Interviewer: The target is a bacterial DUF2703 domain-containing protein, and the site is mostly loops and strand, with arginines set among prolines, cysteines and leucines. How does a helical minibinder cover the nonpolar groups while accommodating the charges beside them?

The target sequence is: MRIELLYYPECPSHERALELLRDALALEGIDAPIEVIRIDTQQQAEQYRFVGSPTIRIDGREVQPQPHLPYRLTCRAFLHEDGRLSPLPSLATLRAALRNTHPEGGDEDGNRSIGI

The starting binder, 94 residues long, is: SMILDAFKRFLNRELKILVPAVIKQARKRGIPEQEIKDIVQFVEFLFLDVHRAVRDGDKPQALAAVQQAIDVLDENGLLTPKARGVLERVRNRV

Co-folded model of the target and the binder:
């Protein structure tokens, strides 16, 4: 299992996102390293398809993808199960994403993976 | 430029109104202190992003940053009349 946390340093939420992701891994019984990738430039944002901080990928699948957004050095918000928007994904969203690993899955299926 | 400096000062004044109002409302609603800190830091970054977007002539991104602040505050029950007034003034200056 390949786990990536992409972040922009000006956005403060990535340290707490990393803690949540570690908690989710522990709860799912997954022993995998988290690759932490710092995004500093617009060129890197484009190269990594980074729409905002934090971006989390599990086996190349983005947690709660927002494909309509431009690649940018900015913060993003996550939709929670109760309809709230937060600078952090919910623990439930991360756990569901860890359970929904599909090596051949389409990227457009991301909305289904957030517990709809 | 003098215009961008005036805009930055405007944003800083508005942020000084907004943050205490958000904290007061968040405490009233019983939101945990760490979550209040996360929301405040996120909103503070969005004001920086508004400034950068206006500096760069990217009005769509400036408006998107304002709307994102509105949405996060609103969905947490933190968009009081005072907080809404701040964000509307910022939006109108973009």
């Amino acid at each position: 299992m390949r786990i990536e946390l992409l972040y922009y340093p000006e956005c403060p939420s990535h340290e707490r996102a990393l803690e949540l992701l570690r908690d989710a891994l522990a709860l799912e019984g997954i022993d995998a390293p988290i690759e932490v990738i710092r995004i500093d430039t617009q060129q890197q944002a484009e190269q990594y398809r980074f729409v905002g901080s934090p971006t989390i990928r599990i086996d190349g699948r983005e947690v709660q993808p927002q494909p309509h957004l431009p690649y940018r050095l900015t913060c993003r918000a996550f939709l929670h199960e109760d309809g709230r928007l937060s600078p952090l994904p919910s623990l439930a969203t991360l756990r569901a994403a860890l359970r929904n690993t599909h090596p051949e899955g389409g990227d457009e299926d991301g909305n289904r993976s957030i517990g709809i | 430029s003098m215009i961008l400096d005036a805009f930055k000062r405007f944003l800083n004044r508005e942020l000084k109104i907004l943050v205490p109002a958000v904290i007061k409302q968040a405490r009233k609603r019983g939101i945990p202190e760490q979550e209040i800190k996360d929301i405040v830091q996120f909103v503070e970054f969005l004001f920086l992003d508004v400034h950068r977007a206006v500096r760069d002539g990217d009005k769509p991104q400036a408006l998107a940053a304002v709307q994102q602040a509105i949405d996060v505050l609103d969905e947490n029950g933190l968009l009081t009349p005072k907080a809404r007034g701040v964000l509307e003034r910022v939006r109108n200056r973009v």

Designer: It presents its second and third helices to the site, and we can compare each mutant with the incumbent, the best design so far. All structures and outcomes here are model predictions, so experiments might show something different.

Interviewer: What happens with F45L+E75L?

Designer: The mutant is a poorer predicted binder. In helix 2, binder F45 lies against target Y8, E10, C11, T74 and C75, while E75 in helix 3 rests on target R84 and L85. The mutant cannot be placed reliably. Leucine may cover the ring's broad patch less well, but either change could be responsible.

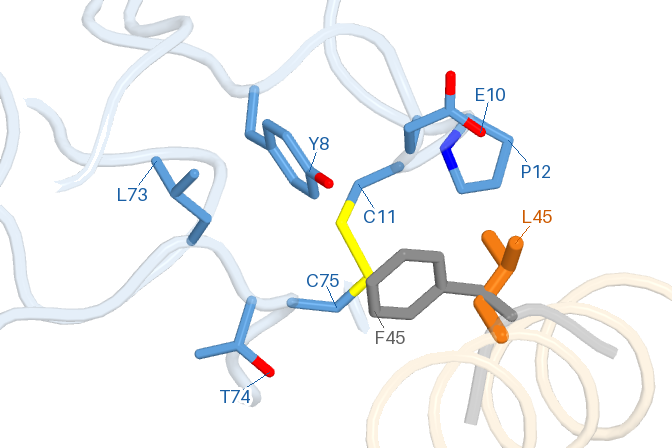
F45L near target Y8, E10, C11, T74 and C75, with the old side chain gray, the new one orange and target residues blue. The close-ups each come from a single predicted structure, whose polar contacts are dashed; some don't hold up in repeat predictions, and the text doesn't count them.

Interviewer: And Q41R+F42Q, both in helix 2?

Designer: The modelled interaction gets weaker. Binder Q41 originally meets target P12, and F42 sits against target C75, R76 and P87. The new binding geometry is uncertain. Losing an aromatic ring and adding positive charge near an arginine-rich surface are both plausible costs.

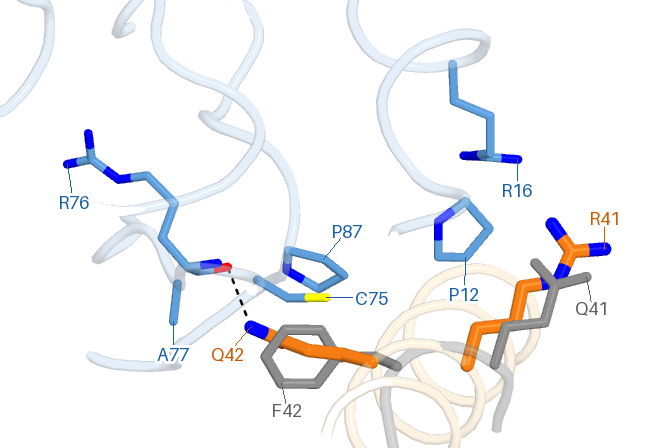
Q41R+F42Q beside target P12, R16, C75, R76 and P87.

Interviewer: What about Q41G alone?

Designer: Predicted binding is about the same, so the start remains the incumbent. Glycine only grazes target P12, where glutamine leans against it, which suggests that this contact brings little net benefit here.

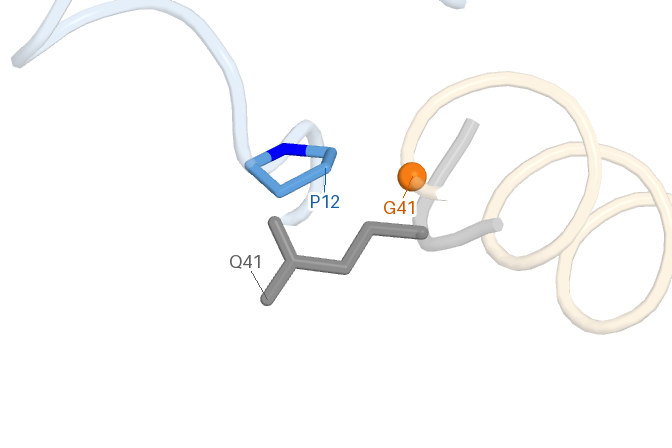
Q41G next to target P12.

Interviewer: How does E35A+D71E fare?

Designer: It is predicted to bind more weakly. Binder E35 in helix 2 forms a salt bridge with target R84, which alanine cannot make, and D71 in helix 3 just brushes target L85. The lost charge could matter, but with both changes together and no dependable placement, the cause stays open.

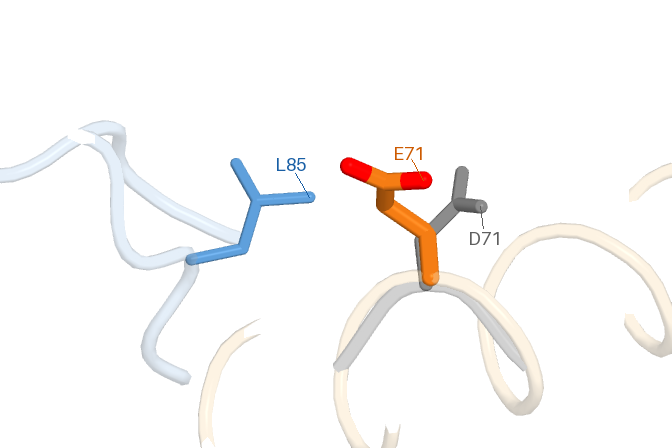
D71E near target L85, with the mutant laid onto the earlier design's pose.

Interviewer: What comes of Q68L+V72L, in helix 3?

Designer: This is a far better predicted binder and becomes the incumbent. Binder V72 hardly reaches target A77 and L85, whereas L72 settles against target L85, S86 and P87. Position 68 stays in marginal contact with target C75 and A77. The longer leucine at 72 probably fills nonpolar space that valine leaves open, although the gain belongs to the pair.

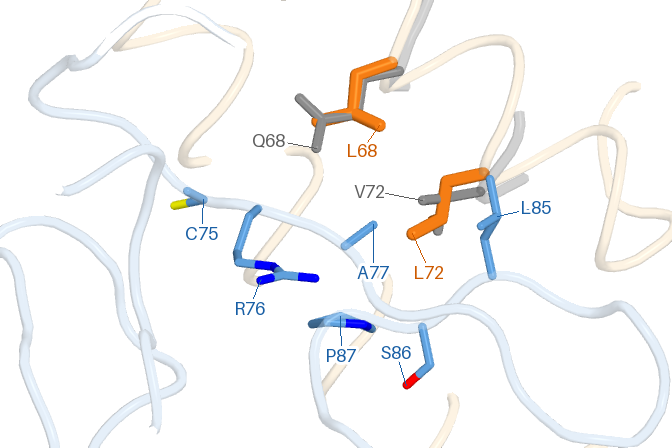
Q68L+V72L with target C75, A77, L85, S86 and P87.

Interviewer: Then L72K, on that incumbent?

Designer: The modelled interaction gets much weaker. Leucine's fit against target L85, S86 and P87 gives way to a complex with no trustworthy arrangement. Lysine has the length, but presumably pays heavily for bringing a charge into this largely nonpolar patch.

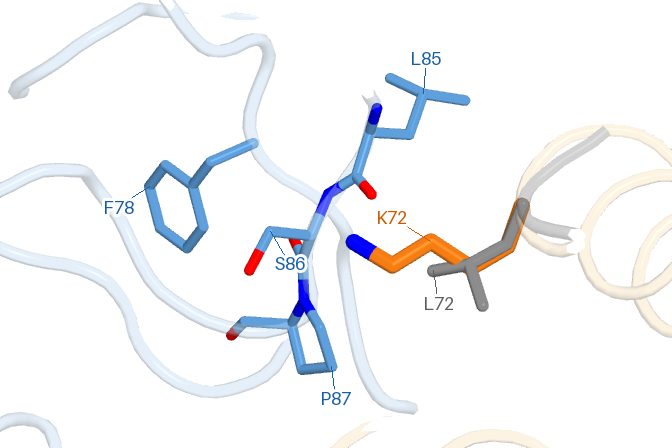
L72K laid onto the earlier design's pose, near target F78, L85, S86 and P87.

Interviewer: What does Q41G do in this background?

Designer: The mutant is predicted to bind much more tightly, and G41 is carried forward. As before, glutamine's contact with target P12 dwindles to a faint touch, so the contacts alone do not explain the gain. Perhaps removing the side chain helps the helices seat only once L68 and L72 are present. A change that is neutral in one sequence can matter in another.

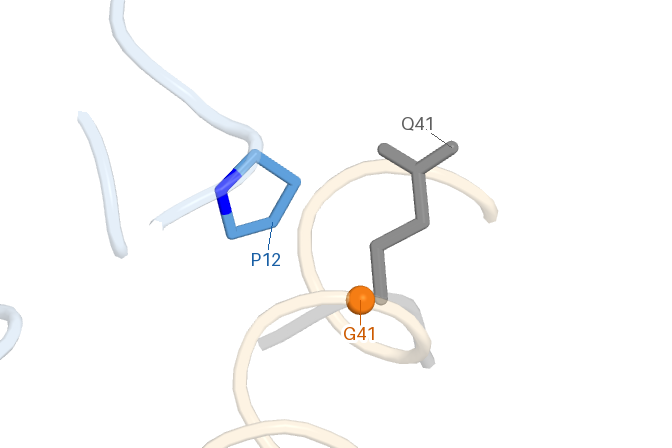
Q41G opposite target P12.

Interviewer: And F45Y?

Designer: That gives a poorer predicted binder. Tyrosine keeps the ring's contacts with target Y8, E10, C11, T74 and C75, and adds a hydrogen bond to the backbone of target L73. Stripping water from the hydroxyl may cost more than that bond returns.

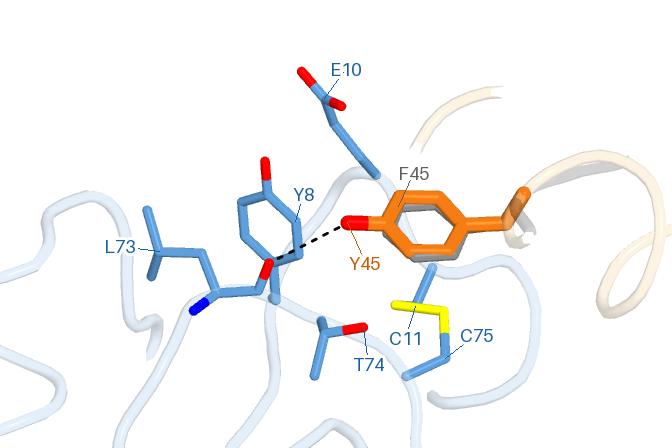
F45Y among target Y8, E10, C11, L73, T74 and C75.

Interviewer: What follows from G41Y?

Designer: Predicted binding becomes far weaker. Tyrosine makes fuller contact with target P12, and binder N76 gains contact with target R84, but binder L72 loses target P87. I infer that bulk at 41 disturbs the fit of the neighboring helix.

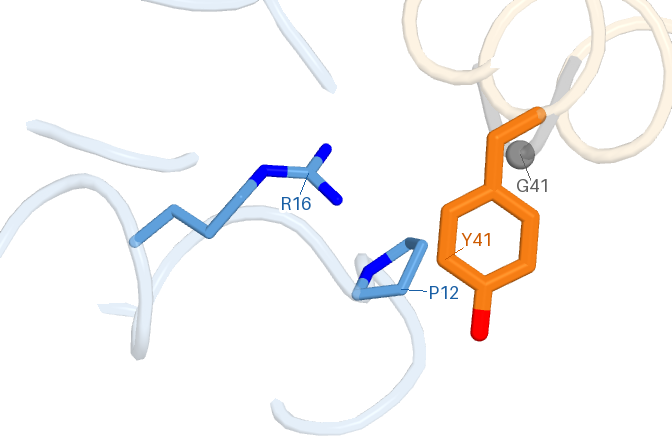
G41Y beside target P12 and R16.

Interviewer: How about E75S, in helix 3?

Designer: The modelled interaction gets much stronger, making this the incumbent. Glutamate lies against target R84 and L85. Serine keeps the R84 contact and hydrogen-bonds to the L85 backbone, while binder N76 now also rests against target R84. A short hydroxyl side chain seems to suit this strand better than a long acid, despite the nearby arginine.

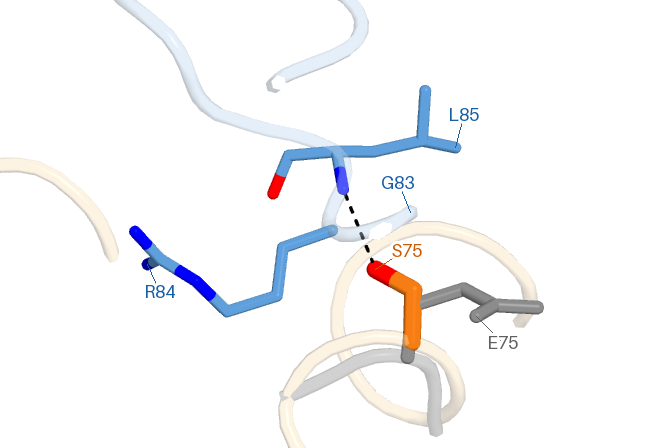
E75S alongside target G83, R84 and L85.

Interviewer: What does F42P do?

Designer: It is predicted to bind more weakly. The binder's phenylalanine spans target C75, R76, A77 and P87, whereas proline reaches only target P12 and P87. Binder D38 picks up target L88, apparently without compensating. Proline also lacks the backbone amide hydrogen that a helix uses, so it may distort helix 2.

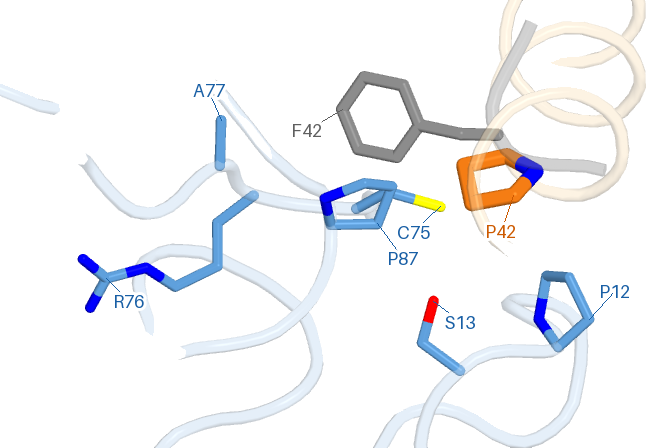
F42P with target P12, C75, R76, A77 and P87.

Interviewer: And L46Q+S75T?

Designer: The modelled interaction is essentially unchanged, and the incumbent stays. Threonine preserves serine's contact with target R84 and its bond to the L85 backbone. In helix 2, binder L46 has no steady partner, and glutamine merely skims target C75. Binder D49 loses its hydrogen bond to target T74, so small effects could be cancelling.

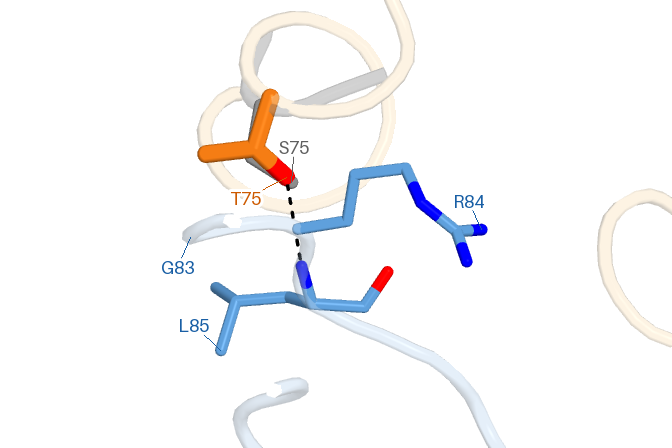
S75T beside target G83, R84 and L85.

Interviewer: Where does D38I+L72K land?

Designer: It is a far poorer predicted binder. In the incumbent, binder D38 in helix 2 pairs with target R16, and L72 covers target L85, S86 and P87. The mutant has no reliable docking arrangement. Since L72K alone causes a large loss in an earlier background, this says little about isoleucine at 38.

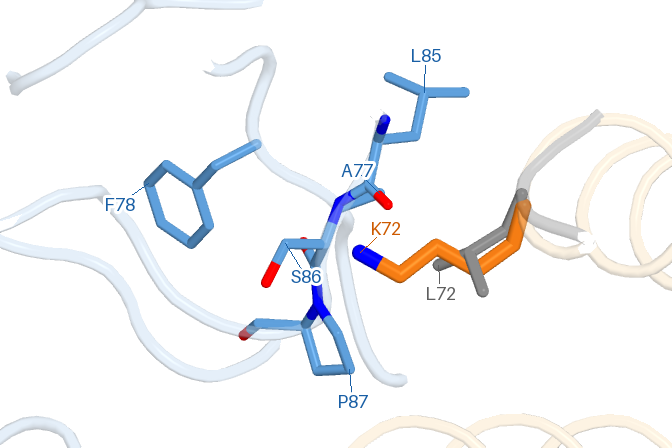
L72K near target A77, F78, L85, S86 and P87, with the mutant overlaid on the earlier design's pose.

Interviewer: What about D49W, in helix 2?

Designer: Predicted binding holds about level, so D49 stays. Aspartate makes a salt bridge to target R72 and a hydrogen bond to T74, while tryptophan lies across both and reaches target I116. Binder D38, A65 and L68 gain contact with target L88, I116 and G115 respectively, but binder R52 loses its hydrogen bond to target Y8. Added surface appears to offset the lost polar bonds.

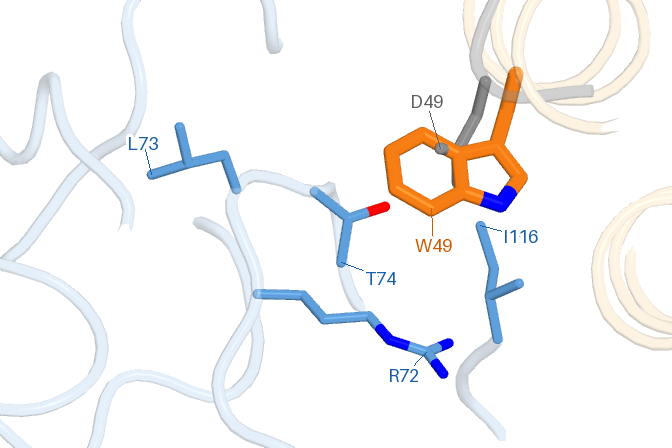
D49W with target R72, L73, T74 and I116.

Interviewer: And D38W?

Designer: Here the modelled interaction gets weaker. The salt bridge to target R16 is replaced by ring contact with target R16 and L88, and binder Q34 loses touch with that arginine. The bulky ring may fit too awkwardly to repay the lost charge pair.

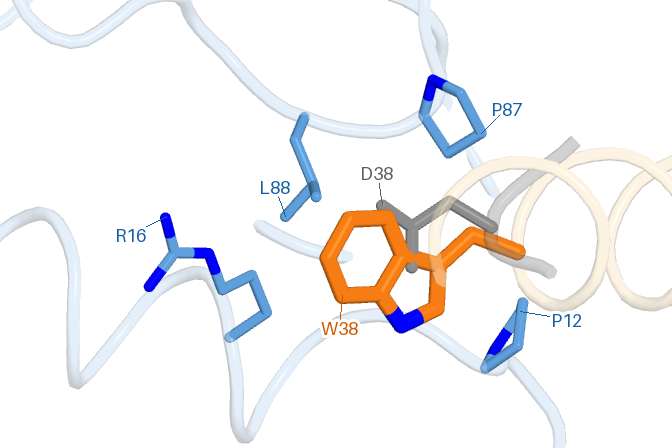
D38W among target P12, R16, P87 and L88.

Interviewer: How does Q34D, in helix 2, compare?

Designer: It is neither a better nor a poorer predicted binder, and is not kept. Aspartate retains glutamine's contact with target R16 and adds a salt bridge, while binder D38 gains packing against target R16 and P87. With D38 already pairing with that arginine, another acid may add little.

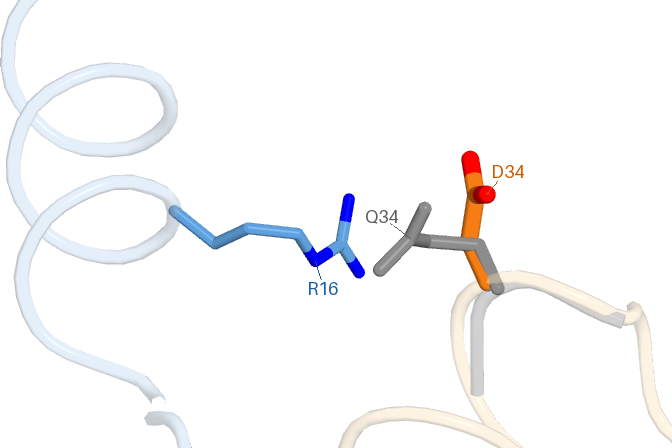
Q34D next to target R16.

Interviewer: What is the result of D38T+D49L?

Designer: This mutant is predicted to bind much more weakly. Binder T38 meets target P87 instead of pairing with R16, and L49 scarcely reaches target T74, giving up the bonds to it and to R72. Binder F42 also loses target A77, although binder D58 takes up a salt bridge with target R72. Both acids seem to go without enough packing in return, but I cannot apportion the loss.

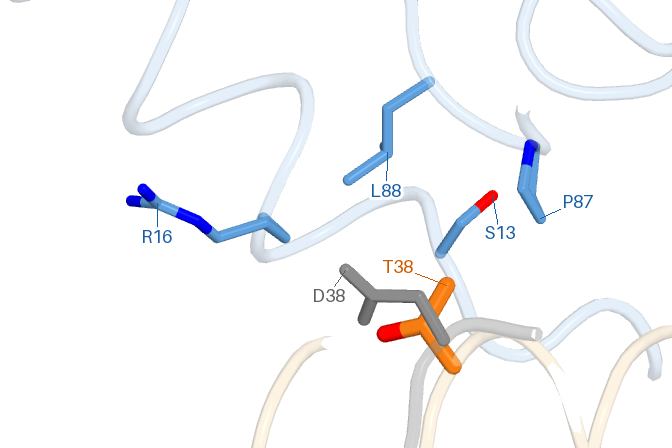
D38T near target S13, R16, P87 and L88.

Interviewer: And Q61H, in helix 3?

Designer: There is no clear shift in predicted binding, so Q61 stays. Histidine keeps glutamine's contact with target R72 and adds a hydrogen bond. That arginine's salt bridge moves from binder D49 to binder D58, which looks like an even exchange of partners.

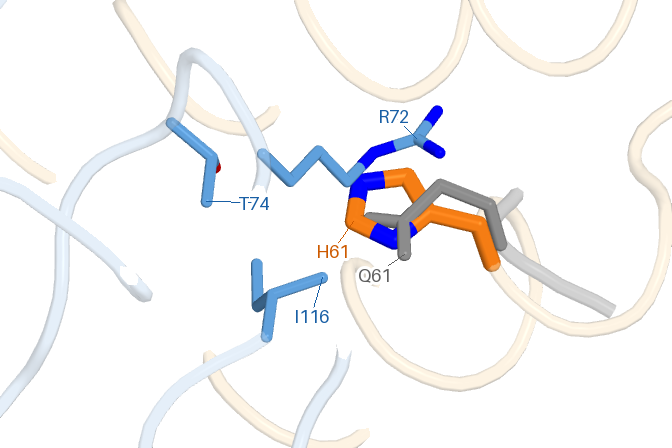
Q61H with target R72, T74 and I116.

Interviewer: What happens with D38L+I39M, in helix 2?

Designer: The modelled interaction is about as strong as before, and the incumbent stands. Leucine gives up the salt bridge to target R16 but nestles against target P12, S13, P87 and L88. Binder position 39 only brushes target P87 with either side chain. Well-fitted nonpolar contact may substitute for the charge pair, at least alongside M39.

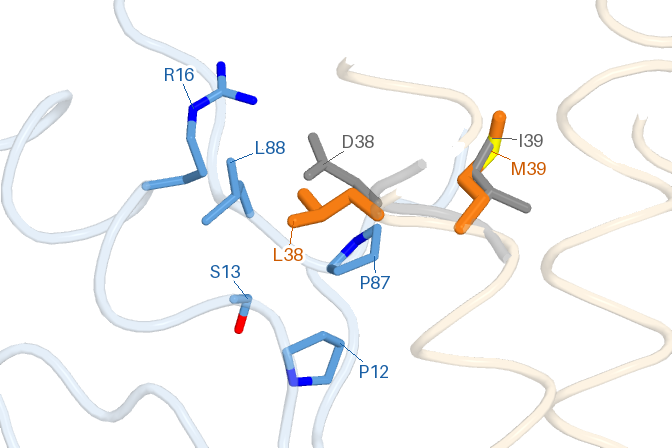
D38L+I39M beside target P12, S13, R16, P87 and L88.

Interviewer: Which design comes out best overall?

Designer: The one carrying Q41G+Q68L+V72L+E75S, a far better predicted binder than the start, with a confidently modelled interface.

Its sequence is: SMILDAFKRFLNRELKILVPAVIKQARKRGIPEQEIKDIVGFVEFLFLDVHRAVRDGDKPQALAAVQLAIDLLDSNGLLTPKARGVLERVRNRV

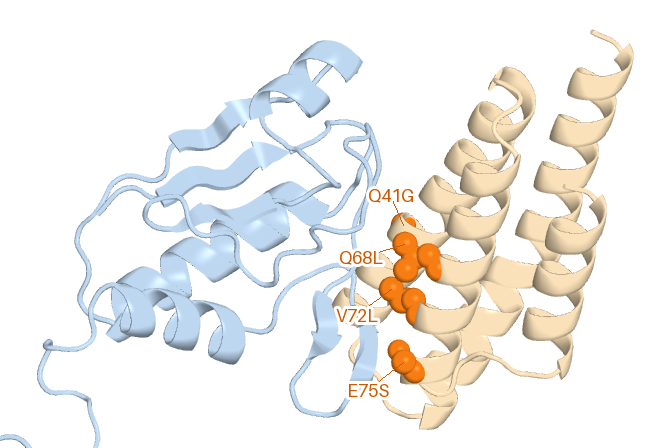
The whole final complex, with the target pale blue, the binder pale orange and side chains that differ from the start as orange spheres.

Interviewer: So what does this target want from a binder?

Designer: The predictions favor a nonpolar center. Binder F42 covers target C75, R76, A77 and P87, binder F45 covers the patch around target Y8, C11 and T74, and binder L72, introduced together with L68, fits target L85 through P87. Beside that center they favor small residues: glycine at 41 facing target P12, once those leucines are present, and serine at 75, which joins binder N76 in bonding to the target's L85 backbone. Threonine appears tolerated at 75.

Around the edge, binder D38, D49 and R52 pair with target R16, R72 and E10 respectively. Some nonpolar replacements for the acids break even, but none improves predicted binding, and extra polar bonds from 34 or 61 bring no clear gain. The predictions argue against lysine at 72, tyrosine at 41 or 45, proline at 42, tryptophan at 38, and giving up both acids with little packing in return.